Design review: a nanobody against a bacterial toxin

The site on this bacterial toxin mixes hydrophobic side chains on β-strands with many acidic residues and exposed backbone groups. A binder has to cover the greasy surface without stranding those polar groups, which are costly to strip of water unless they find new partners.

Target sequence: MKDIRWNTEKNQKLIDERGISFENIVDYLERGEILEVFDHPNQDKYKAQKVFSIQITDYVYLVPFVETESEIFLKTIIPSRQATKKHRGGK

Starting nanobody, 113 residues: DVQLVESGGGLVQPGGSLRLSCAASESIAGISLLAWYRQGPGEQRELVAVIFKSGLALYADSVKGRFTISRDNAKNMVYLLMSNLRPEDTAVYYCNRSANAPWGQGTQVTVSS

Backbone model:
């Protein structure tokens, strides 16, 4: 928890618009609800950026982040229909 | 790019322990996170544990309290210490930097009486 940071104004916007917060994400990470971690598909533009794939209830969220020597900085929270279908279907 | 080679798997009885190793071909000190995944028979590959550059570790619920991930930057090694093993932990275990990077051969862990 102490190692994970985010922009406070962005967090409030996510709460207001989507009803989900970075505090929720941390809670799910600590519960072990992480499905996978992958490199951002556009490494040319978002070098060193990675993405958490996290299941929250029936939906999968993508959480882009960057890492420093001492902390993990969460960028945003994106609901993903494609990732949700992939996890739910499996086949 | 960095080559990651898994080893340390084997046959073990329920309740036993194993330590898996992941050897990197070059320094891991500059690599952000590293992770262990596993794939059981007929199953999709699943994330088991993640260790960040900072030393923070996260675990899948199914292994929490039983598995410990660690990294040794000086030796270019990542480890997974597995304790209190169960038959459902039977899988090929993979070490990787991300799900969309190339996968190694993995190391087989079989938990059977």
């Amino acid at each position: 928890m102490k190692d994970i940071r985010w922009n406070t104004e962005k967090n409030q916007k996510l709460i207001d618009e989507r009803g989900i917060s970075f505090e929720n994400i941390v809670d799910y990470l600590e519960r072990g609800e992480i499905l996978e971690v992958f490199d951002h598909p556009n490494q040319d533009k978002y070098k060193a950026q990675k993405v958490f794939s996290i299941q929250i209830t029936d939906y999968v969220y993508l959480v882009p982040f960057v890492e420093t020597e001492s902390e993990i900085f969460l960028k945003t929270i994106i609901p993903s229909r494609q990732a949700t279908k992939k996890h739910r279907g499996g086949k | 790019d960095v080559q990651l080679v898994e080893s340390g798997g084997g046959l073990v009885q329920p309740g036993g322990s194993l330590r898996l190793s992941c050897a990197a071909s070059e320094s891991i000190a500059g690599i952000s996170l590293l992770a262990w995944y596993r794939q059981g028979p007929g199953e999709q590959r699943e994330l088991v544990a993640v260790i960040f550059k900072s030393g923070l570790a996260l675990y899948a619920d199914s292994v929490k309290g039983r598995f410990t991930i660690s990294r040794d930057n000086a030796k270019n090694m990542v480890y997974l210490l597995m304790s209190n093993l169960r038959p459902e932990d039977t899988a090929v275990y993979y070490c990787n930097r991300s799900a969309n990077a190339p996968w190694g051969q993995g190391t087989q862990v079989t938990v059977s009486s």

Every structure and binding effect described here was computed, and none was measured. Residues are numbered sequentially along each chain, not by an antibody scheme. In each round, a script made substitutions in the parent sequence, meaning the best design up to that point. All substitutions are in the nanobody.

Round 1. Asn100Gly removed a CDR3 side chain that lay against target Phe38 and Asp39 and hydrogen-bonded to the Asp39 backbone. Relative to the parent sequence, it was predicted to bind worse. Glycine only grazed Phe38, and the binder shifted, bringing its Asp61 against target Arg31 but also near the like-charged Glu33. The side chain had probably helped steady CDR3.

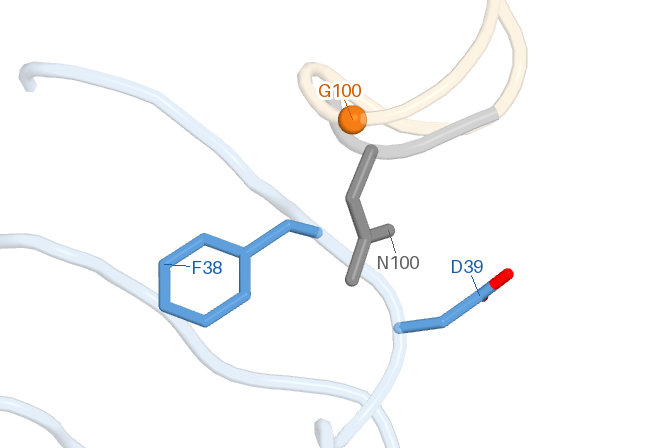
Asn100Gly beside target Phe38 and Asp39, with the old side chain gray, the new one orange and target residues blue, as in all the close-ups. Only one of the repeated predictions is pictured each time, with dashes for its possible hydrogen bonds; the discussion ignores those that don't recur across predictions.

Round 2. Ser32Tyr/Leu33Lys/Ser54Pro/Leu56Tyr altered CDR1 and CDR2. Ser32 had touched target Glu67, Leu33 had touched Val37, Lys50, Phe65 and Glu67, Ser54 had touched Ser70, and Leu56 had touched Ile4. The short version: much weaker predicted binding. No reliable complex emerged. Placing a lysine by hydrophobic residues and target Lys50 may have hurt, but no single substitution could be blamed.

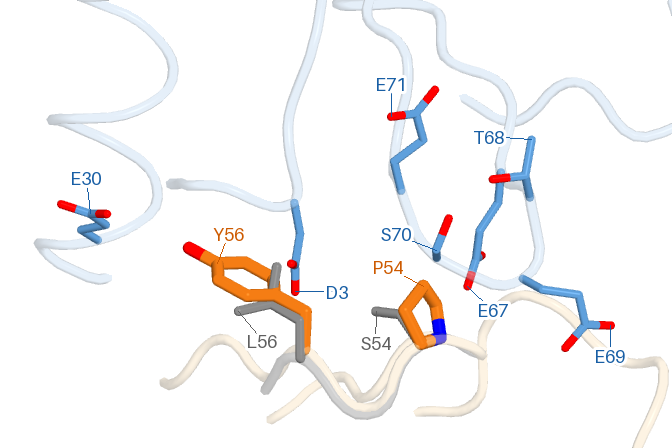
Leu56Tyr and Ser54Pro, overlaid on the parent's pose, near target Asp3, Glu30 and Glu67 through Glu71.

Round 3. Leu33Ile changed the CDR1 residue that rested on target Val37, Lys50 and Phe65 and made a backbone hydrogen bond to Glu67. In this variant, predicted recognition of the target was poorer than in the parent sequence. Isoleucine kept the packing partners but lost the bond, while binder Ser32 gained one to Glu67 and Ser98 one to the Asp39 backbone. The contacts gave no clear explanation, though branching next to the backbone may have fitted awkwardly.

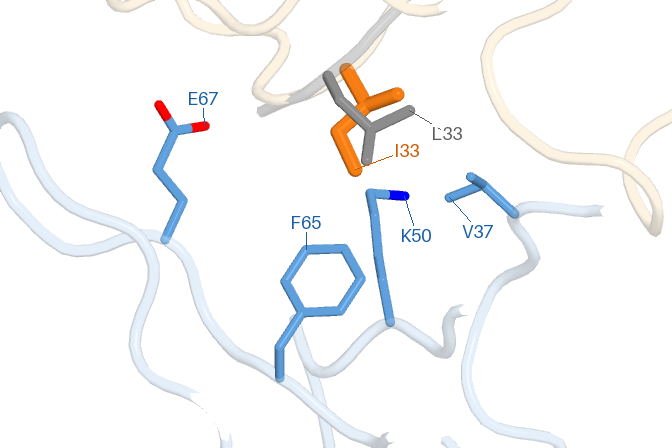
Leu33Ile with target Val37, Lys50, Phe65 and Glu67.

Round 4. Ser54Arg put a long cation where a small CDR2 residue had touched target Ser70. Relative to the parent sequence, it was expected to bind far worse, and it could not be placed on the target with confidence. The acidic neighborhood was evidently not enough to accommodate arginine, perhaps because its broad, strongly hydrated tip could not settle there.

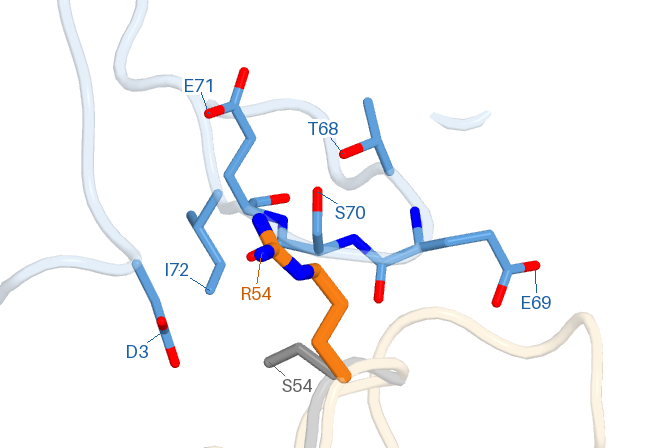
Ser54Arg, overlaid on the parent's pose, near target Asp3 and Thr68 through Ile72.

Round 5. Lys53His/Ser54Trp/Leu56Thr/Ser98Asn replaced the lysine lying along target Glu67 and Glu69, the residues touching Ser70 and Ile4, and a CDR3 serine that met Phe38 and hydrogen-bonded to Asp39. In short, the prediction was far worse binding. With no trustworthy pose, crowding by tryptophan and the loss of positive charge were only possible causes.

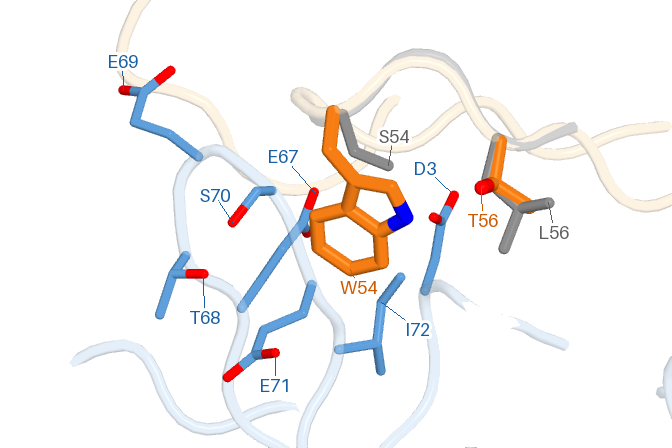
Ser54Trp and Leu56Thr, overlaid on the parent's pose, near target Asp3 and Glu67 through Ile72.

Round 6. Lys53Tyr tested the CDR2 lysine alone, which packed against target Glu67 and Glu69 and bonded to Glu67 through its backbone. Modelled recognition in this variant was much poorer than in the parent sequence. Tyrosine retained the backbone bond and the Glu69 contact but no longer packed against Glu67. A flexible cation probably suited these glutamates better than a neutral ring.

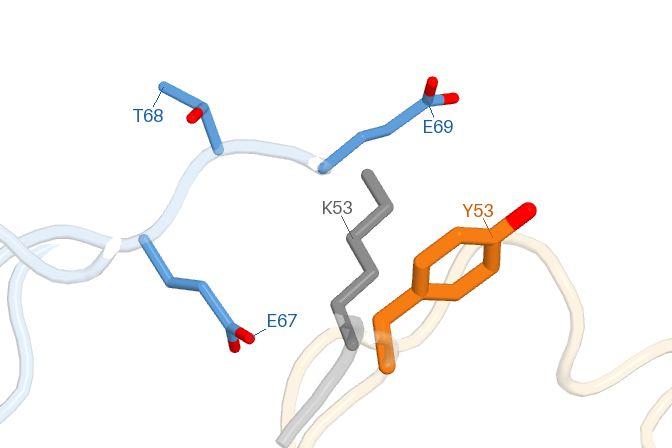
Lys53Tyr with target Glu67, Thr68 and Glu69.

Round 7. Phe52Ile removed the CDR2 ring that sat against the target's own Phe52, along with its Phe65, Glu67 and Ile72. Against the parent sequence, predicted binding fell steeply, and no dependable pose was found. Isoleucine is also hydrophobic, so this patch seemed to need the size and flat face of an aromatic ring.

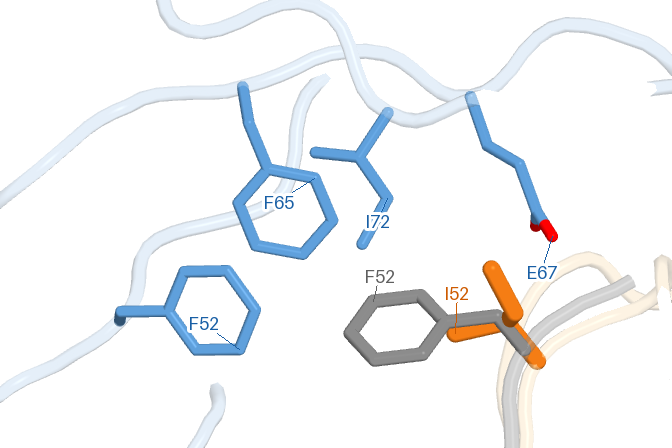
Binder Phe52Ile with target Phe52, Phe65, Glu67 and Ile72.

Round 8. Leu33Pro returned to the leucine that touched target Val37, Lys50 and Phe65 and made a backbone bond to Glu67. The short version: better predicted binding, making this the new parent sequence. Proline kept Val37 and Lys50 but gave up Phe65 and the bond. Binder Ser32 now hydrogen-bonded to Glu67 and, through its backbone, to Lys50, while binder Arg97 formed a salt bridge with Asp39. Isoleucine had made the same exchange of Glu67 bonds without benefit, so the gain more plausibly came from proline's compact ring restraining CDR1 and letting other residues settle.

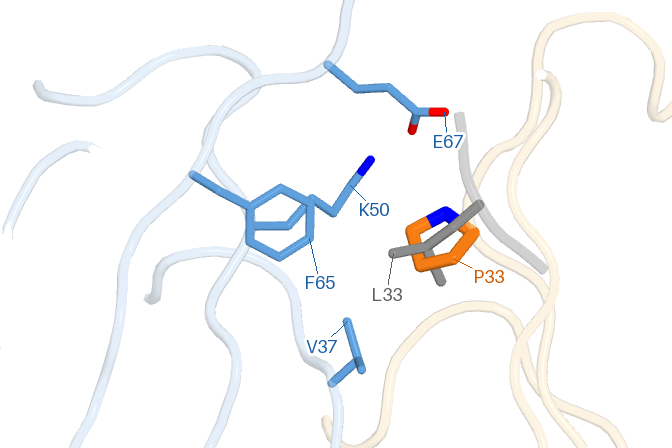
Leu33Pro with target Val37, Lys50, Phe65 and Glu67.

Round 9. Phe52Val/Ser54Leu/Ser98Trp/Ala99Asn changed the ring on the hydrophobic patch, the serine by target Ser70, and the CDR3 pair lying along target Glu36 through Asp39. Recognition was predicted to be far poorer than in the parent sequence, with no credible complex. Given round 7, losing the ring could have sufficed, so little was learned about the other substitutions.

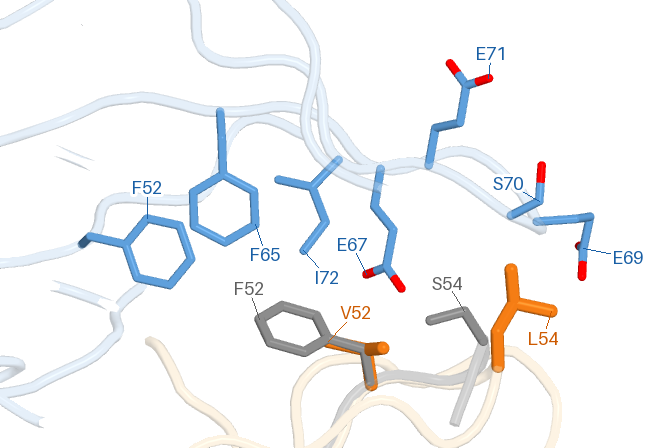
Phe52Val and Ser54Leu, overlaid on the parent's pose, near target Phe52, Phe65, Glu67 and Ile72.

Round 10. Ser98Arg enlarged a CDR3 residue that touched target Phe38 and hydrogen-bonded to the Asp39 backbone. Relative to the parent sequence, it was computed to bind far worse. Arginine packed against both residues and made a salt bridge with Asp39, but binder Arg97 lost its own bridge to Asp39 and Pro33 left Val37. The new ion pair apparently just displaced an existing one, at the cost of a backbone bond and nearby packing.

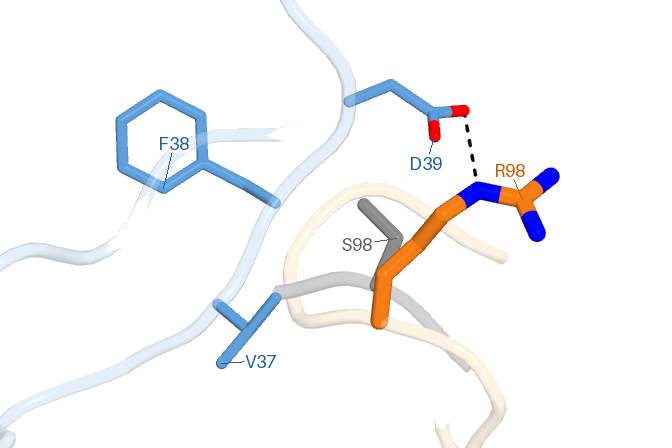
Ser98Arg with target Val37, Phe38 and Asp39.

Round 11. Tyr59Leu changed a CDR2 residue that only brushed target Gly32. In brief, predicted binding improved, and the substitution joined the parent sequence. Leucine itself made just glancing contact with Arg31 and Gly32. However, framework Asp61 and Lys64 now lay against target Arg31, and Asp61 formed a backbone-to-backbone hydrogen bond with it. The benefit was probably indirect, with the smaller side chain letting this edge of the binder approach.

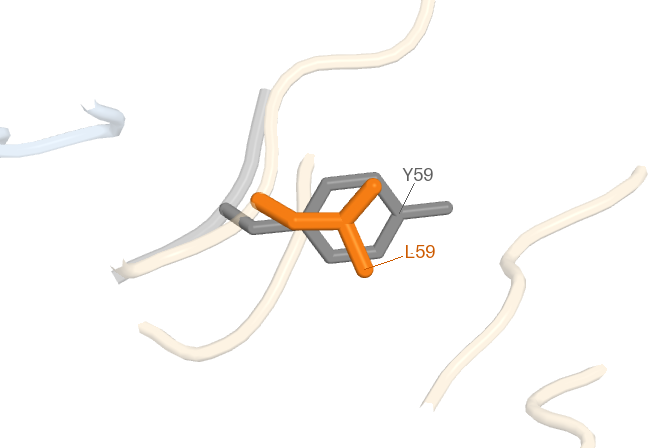
Tyr59Leu, with no target residue close enough to be drawn.

Round 12. Lys53Arg/Ser54Arg/Arg97His/Ser98Phe replaced the residues salt-bridged to target Glu69 (Lys53) and Asp39 (Arg97), a serine skimming Glu67, Glu69 and Ser70, and the serine beside Phe38. This variant's predicted recognition was far below that of the parent sequence, and its pose could not be established. Ser54Arg had been damaging alone, so the result did not show whether arginine could stand in for Lys53.

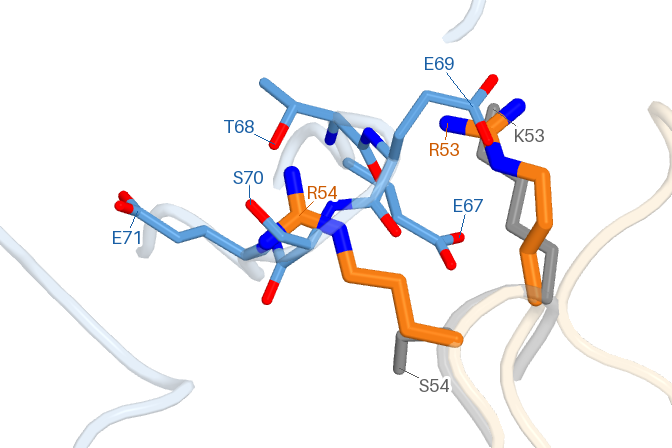
Lys53Arg and Ser54Arg, overlaid on the parent's pose, near target Glu67 through Glu71.

Round 13. Ser54Met/Ala57Ile/Ala99Ser/Asn100Arg altered CDR2 and CDR3. Ser54 had skimmed the target's Glu67 to Ser70 segment, Ala57 had no lasting contact, Ala99 had touched Glu36 and paired backbones with Val37, and Asn100 had bonded to the Asp39 backbone. Relative to the parent sequence, the set was predicted to bind better, and all of it was carried forward. Met54 spread across target Asp3, Glu67, Ser70, Glu71 and Ile72, with a backbone bond to Glu67. Ser99 added hydrogen bonds to Glu36 and the Val37 backbone, and Arg100 formed a salt bridge with Glu36 while lying on Phe38. Ile57 still had no steady partner, and framework contacts with target His87 and Arg31 were reduced. Both packing and polar pairing may have helped, but this round could not divide the credit.

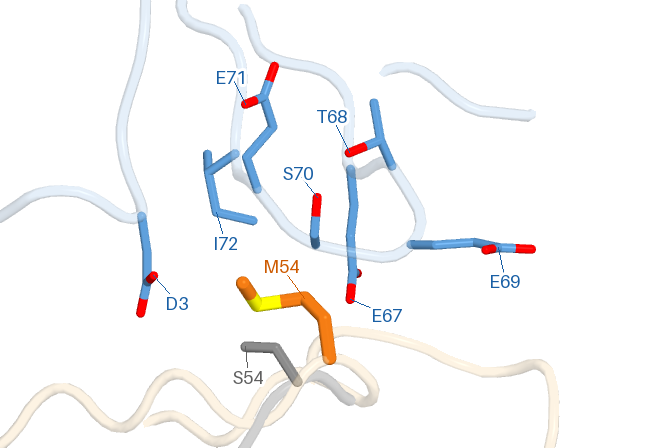
Ser54Met with target Asp3 and Glu67 through Ile72.

Round 14. Met54Ser reverted only the methionine that reached from target Asp3 to Ile72. The short version: much weaker expected binding. Serine kept the backbone bond to Glu67 but packed only against Ser70, and a new contact between binder Leu56 and Ile72 did not compensate. This isolated the methionine side chain as important in this background. Slim, flexible and uncharged, it probably fitted a space that serine left empty and arginine had not suited.

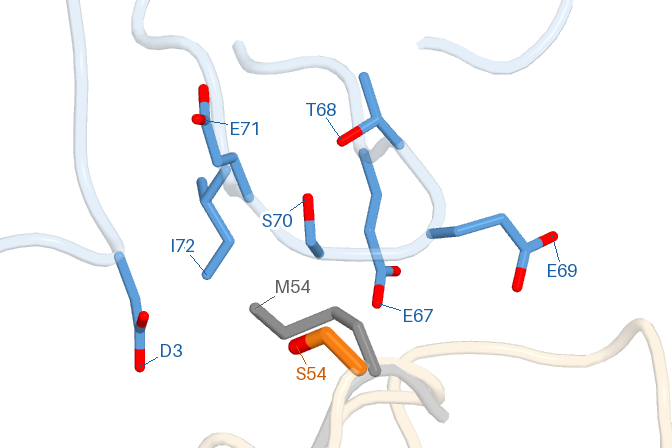
Met54Ser with target Asp3 and Glu67 through Ile72.

Round 15. Phe52Ile was tried again in the current parent sequence, where the ring still met target Phe52, Phe65, Glu67 and Ile72. Predicted recognition was far poorer in the variant. Isoleucine held Glu67 and Ile72 but reached neither target phenylalanine, and binder Met54 lost its contacts with Asp3 and Glu67. The ring thus appeared to supply aromatic packing and to position the rest of CDR2.

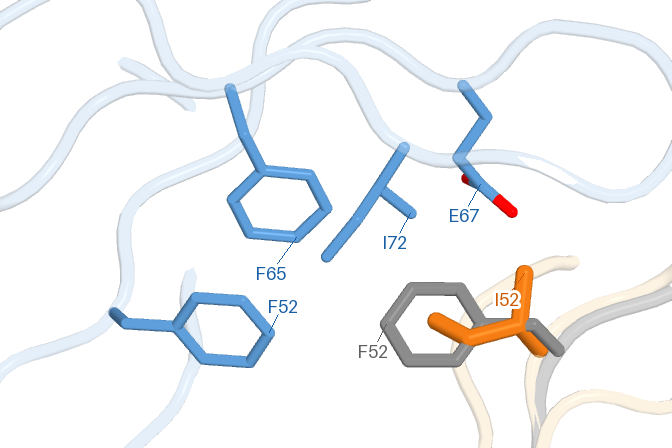
Binder Phe52Ile with target Phe52, Phe65, Glu67 and Ile72.

Round 16. Ser98Asn modestly enlarged the serine that touched target Phe38 and bonded to the Asp39 backbone. Relative to the parent sequence, it was modelled as binding far worse, with no convincing pose. Taken with Ser98Arg, this suggested a tight spot where a short hydroxyl could reach the target backbone and larger polar groups fitted badly.

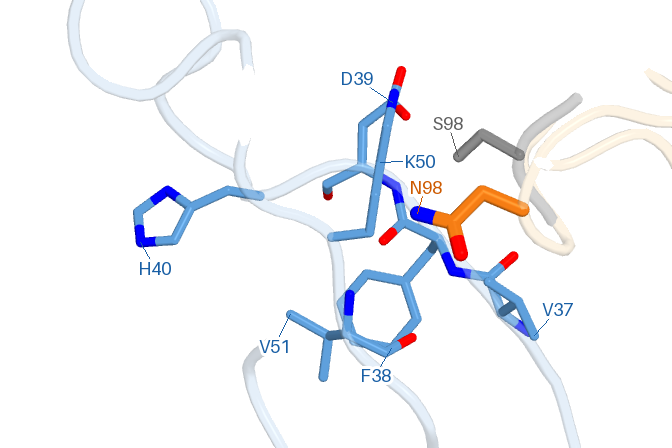
Ser98Asn, overlaid on the parent's pose, near target Val37 through His40, Lys50 and Val51.

Round 17. Leu58Pro replaced a CDR2 leucine nestled against target Met1, Ile34 and Phe52. In short, predicted binding dropped sharply, and no reliable complex was obtained. Proline probably both shortened the hydrophobic reach and disturbed the binder's local backbone, since it lacks an amide hydrogen.

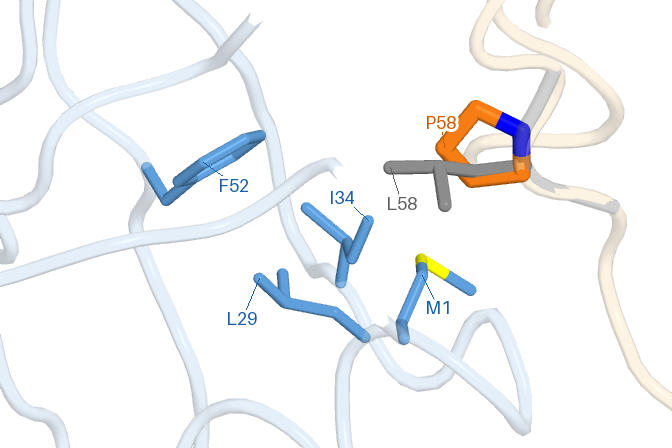
Leu58Pro, overlaid on the parent's pose, near target Met1, Leu29, Ile34 and Phe52.

Round 18. Ser32Val/Phe52His/Ser98Trp/Ser99Met replaced the ring on the hydrophobic patch and the serines bonded to target Glu67 (Ser32), Asp39 (Ser98), and Glu36 and Val37 (Ser99). Computed recognition was much poorer than in the parent sequence, and the binder could not be confidently placed. Removing the hydroxyls and making the ring smaller and more polar could each have contributed.

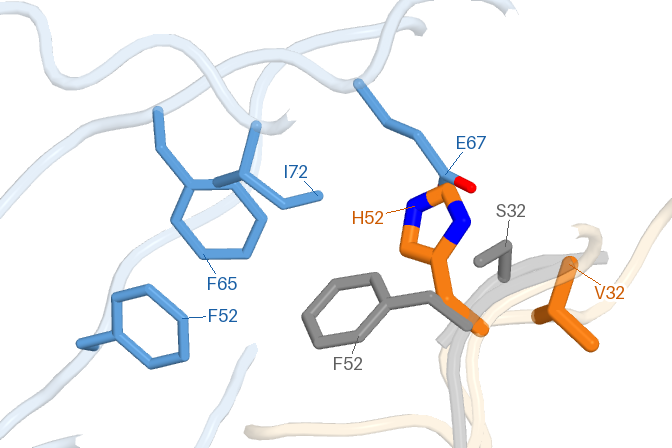
Phe52His and Ser32Val, overlaid on the parent's pose, near target Phe52, Phe65, Glu67 and Ile72.

Round 19. Val50Ala/Phe52Gly/Leu56Val/Ser99Leu changed a valine with no steady target contact, the aromatic anchor, the leucine on target Met1 and Ile4, and the serine bonded to Glu36 and Val37. Relative to the parent sequence, the variant was predicted to bind far worse. It adopted a different pose, with Ala50 on target Pro41, Gly52 grazing Glu36, Val56 on Ser53, Val60 and Leu62, and Leu99 on Gln43. Losing the ring may have released the original pose, though the substitutions were not separated.

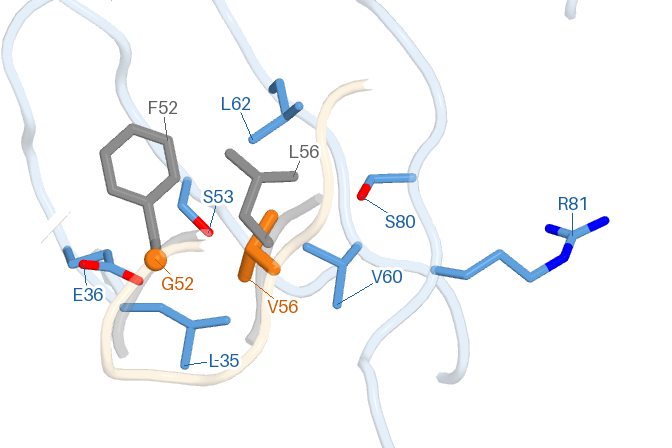
Leu56Val and Phe52Gly, with the old binder overlaid on the new pose, near target Leu35, Glu36, Ser53, Val60 and Leu62.

The best design overall was the one from round 13, carrying Leu33Pro/Ser54Met/Ala57Ile/Tyr59Leu/Ala99Ser/Asn100Arg. It was predicted to bind far better than the starting nanobody, and its interface was modelled with confidence.

Final sequence: DVQLVESGGGLVQPGGSLRLSCAASESIAGISPLAWYRQGPGEQRELVAVIFKMGLILLADSVKGRFTISRDNAKNMVYLLMSNLRPEDTAVYYCNRSSRAPWGQGTQVTVSS

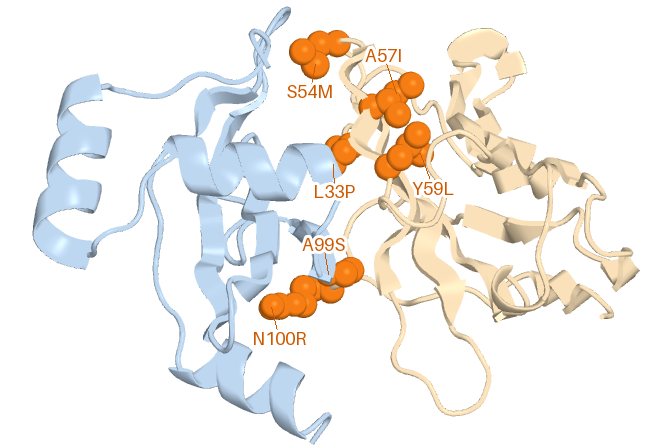
The whole final complex, with the target pale blue, the binder pale orange and side chains that differ from the start as orange spheres.

The predictions favored a hydrophobic center built around CDR2. Binder position 52 needed its phenylalanine against target Phe52, Phe65 and Ile72, and position 54 did best with methionine reaching between Asp3 and Ile72. Leucines at 56 and 58 covered target Met1, Ile4 and Ile34, although position 56 was never changed alone. Proline at 33 and leucine at 59 seemed to help mainly by letting other residues engage.

Around that center, the predictions favored precisely placed polar groups: Lys53 beside target Glu67 and Glu69, Arg97 paired with Asp39, and a small serine at 98 bonded to the Asp39 backbone. Ser99 and Arg100 complemented Glu36, but their individual value remained untested. The predictions argued against shrinking the ring at 52, enlarging 98, or using isoleucine at 33, tyrosine at 53, proline at 58 or glycine at 100. They also argued against adding arginine merely because an acid was nearby, since at both 54 and 98 fit appeared to matter more than charge.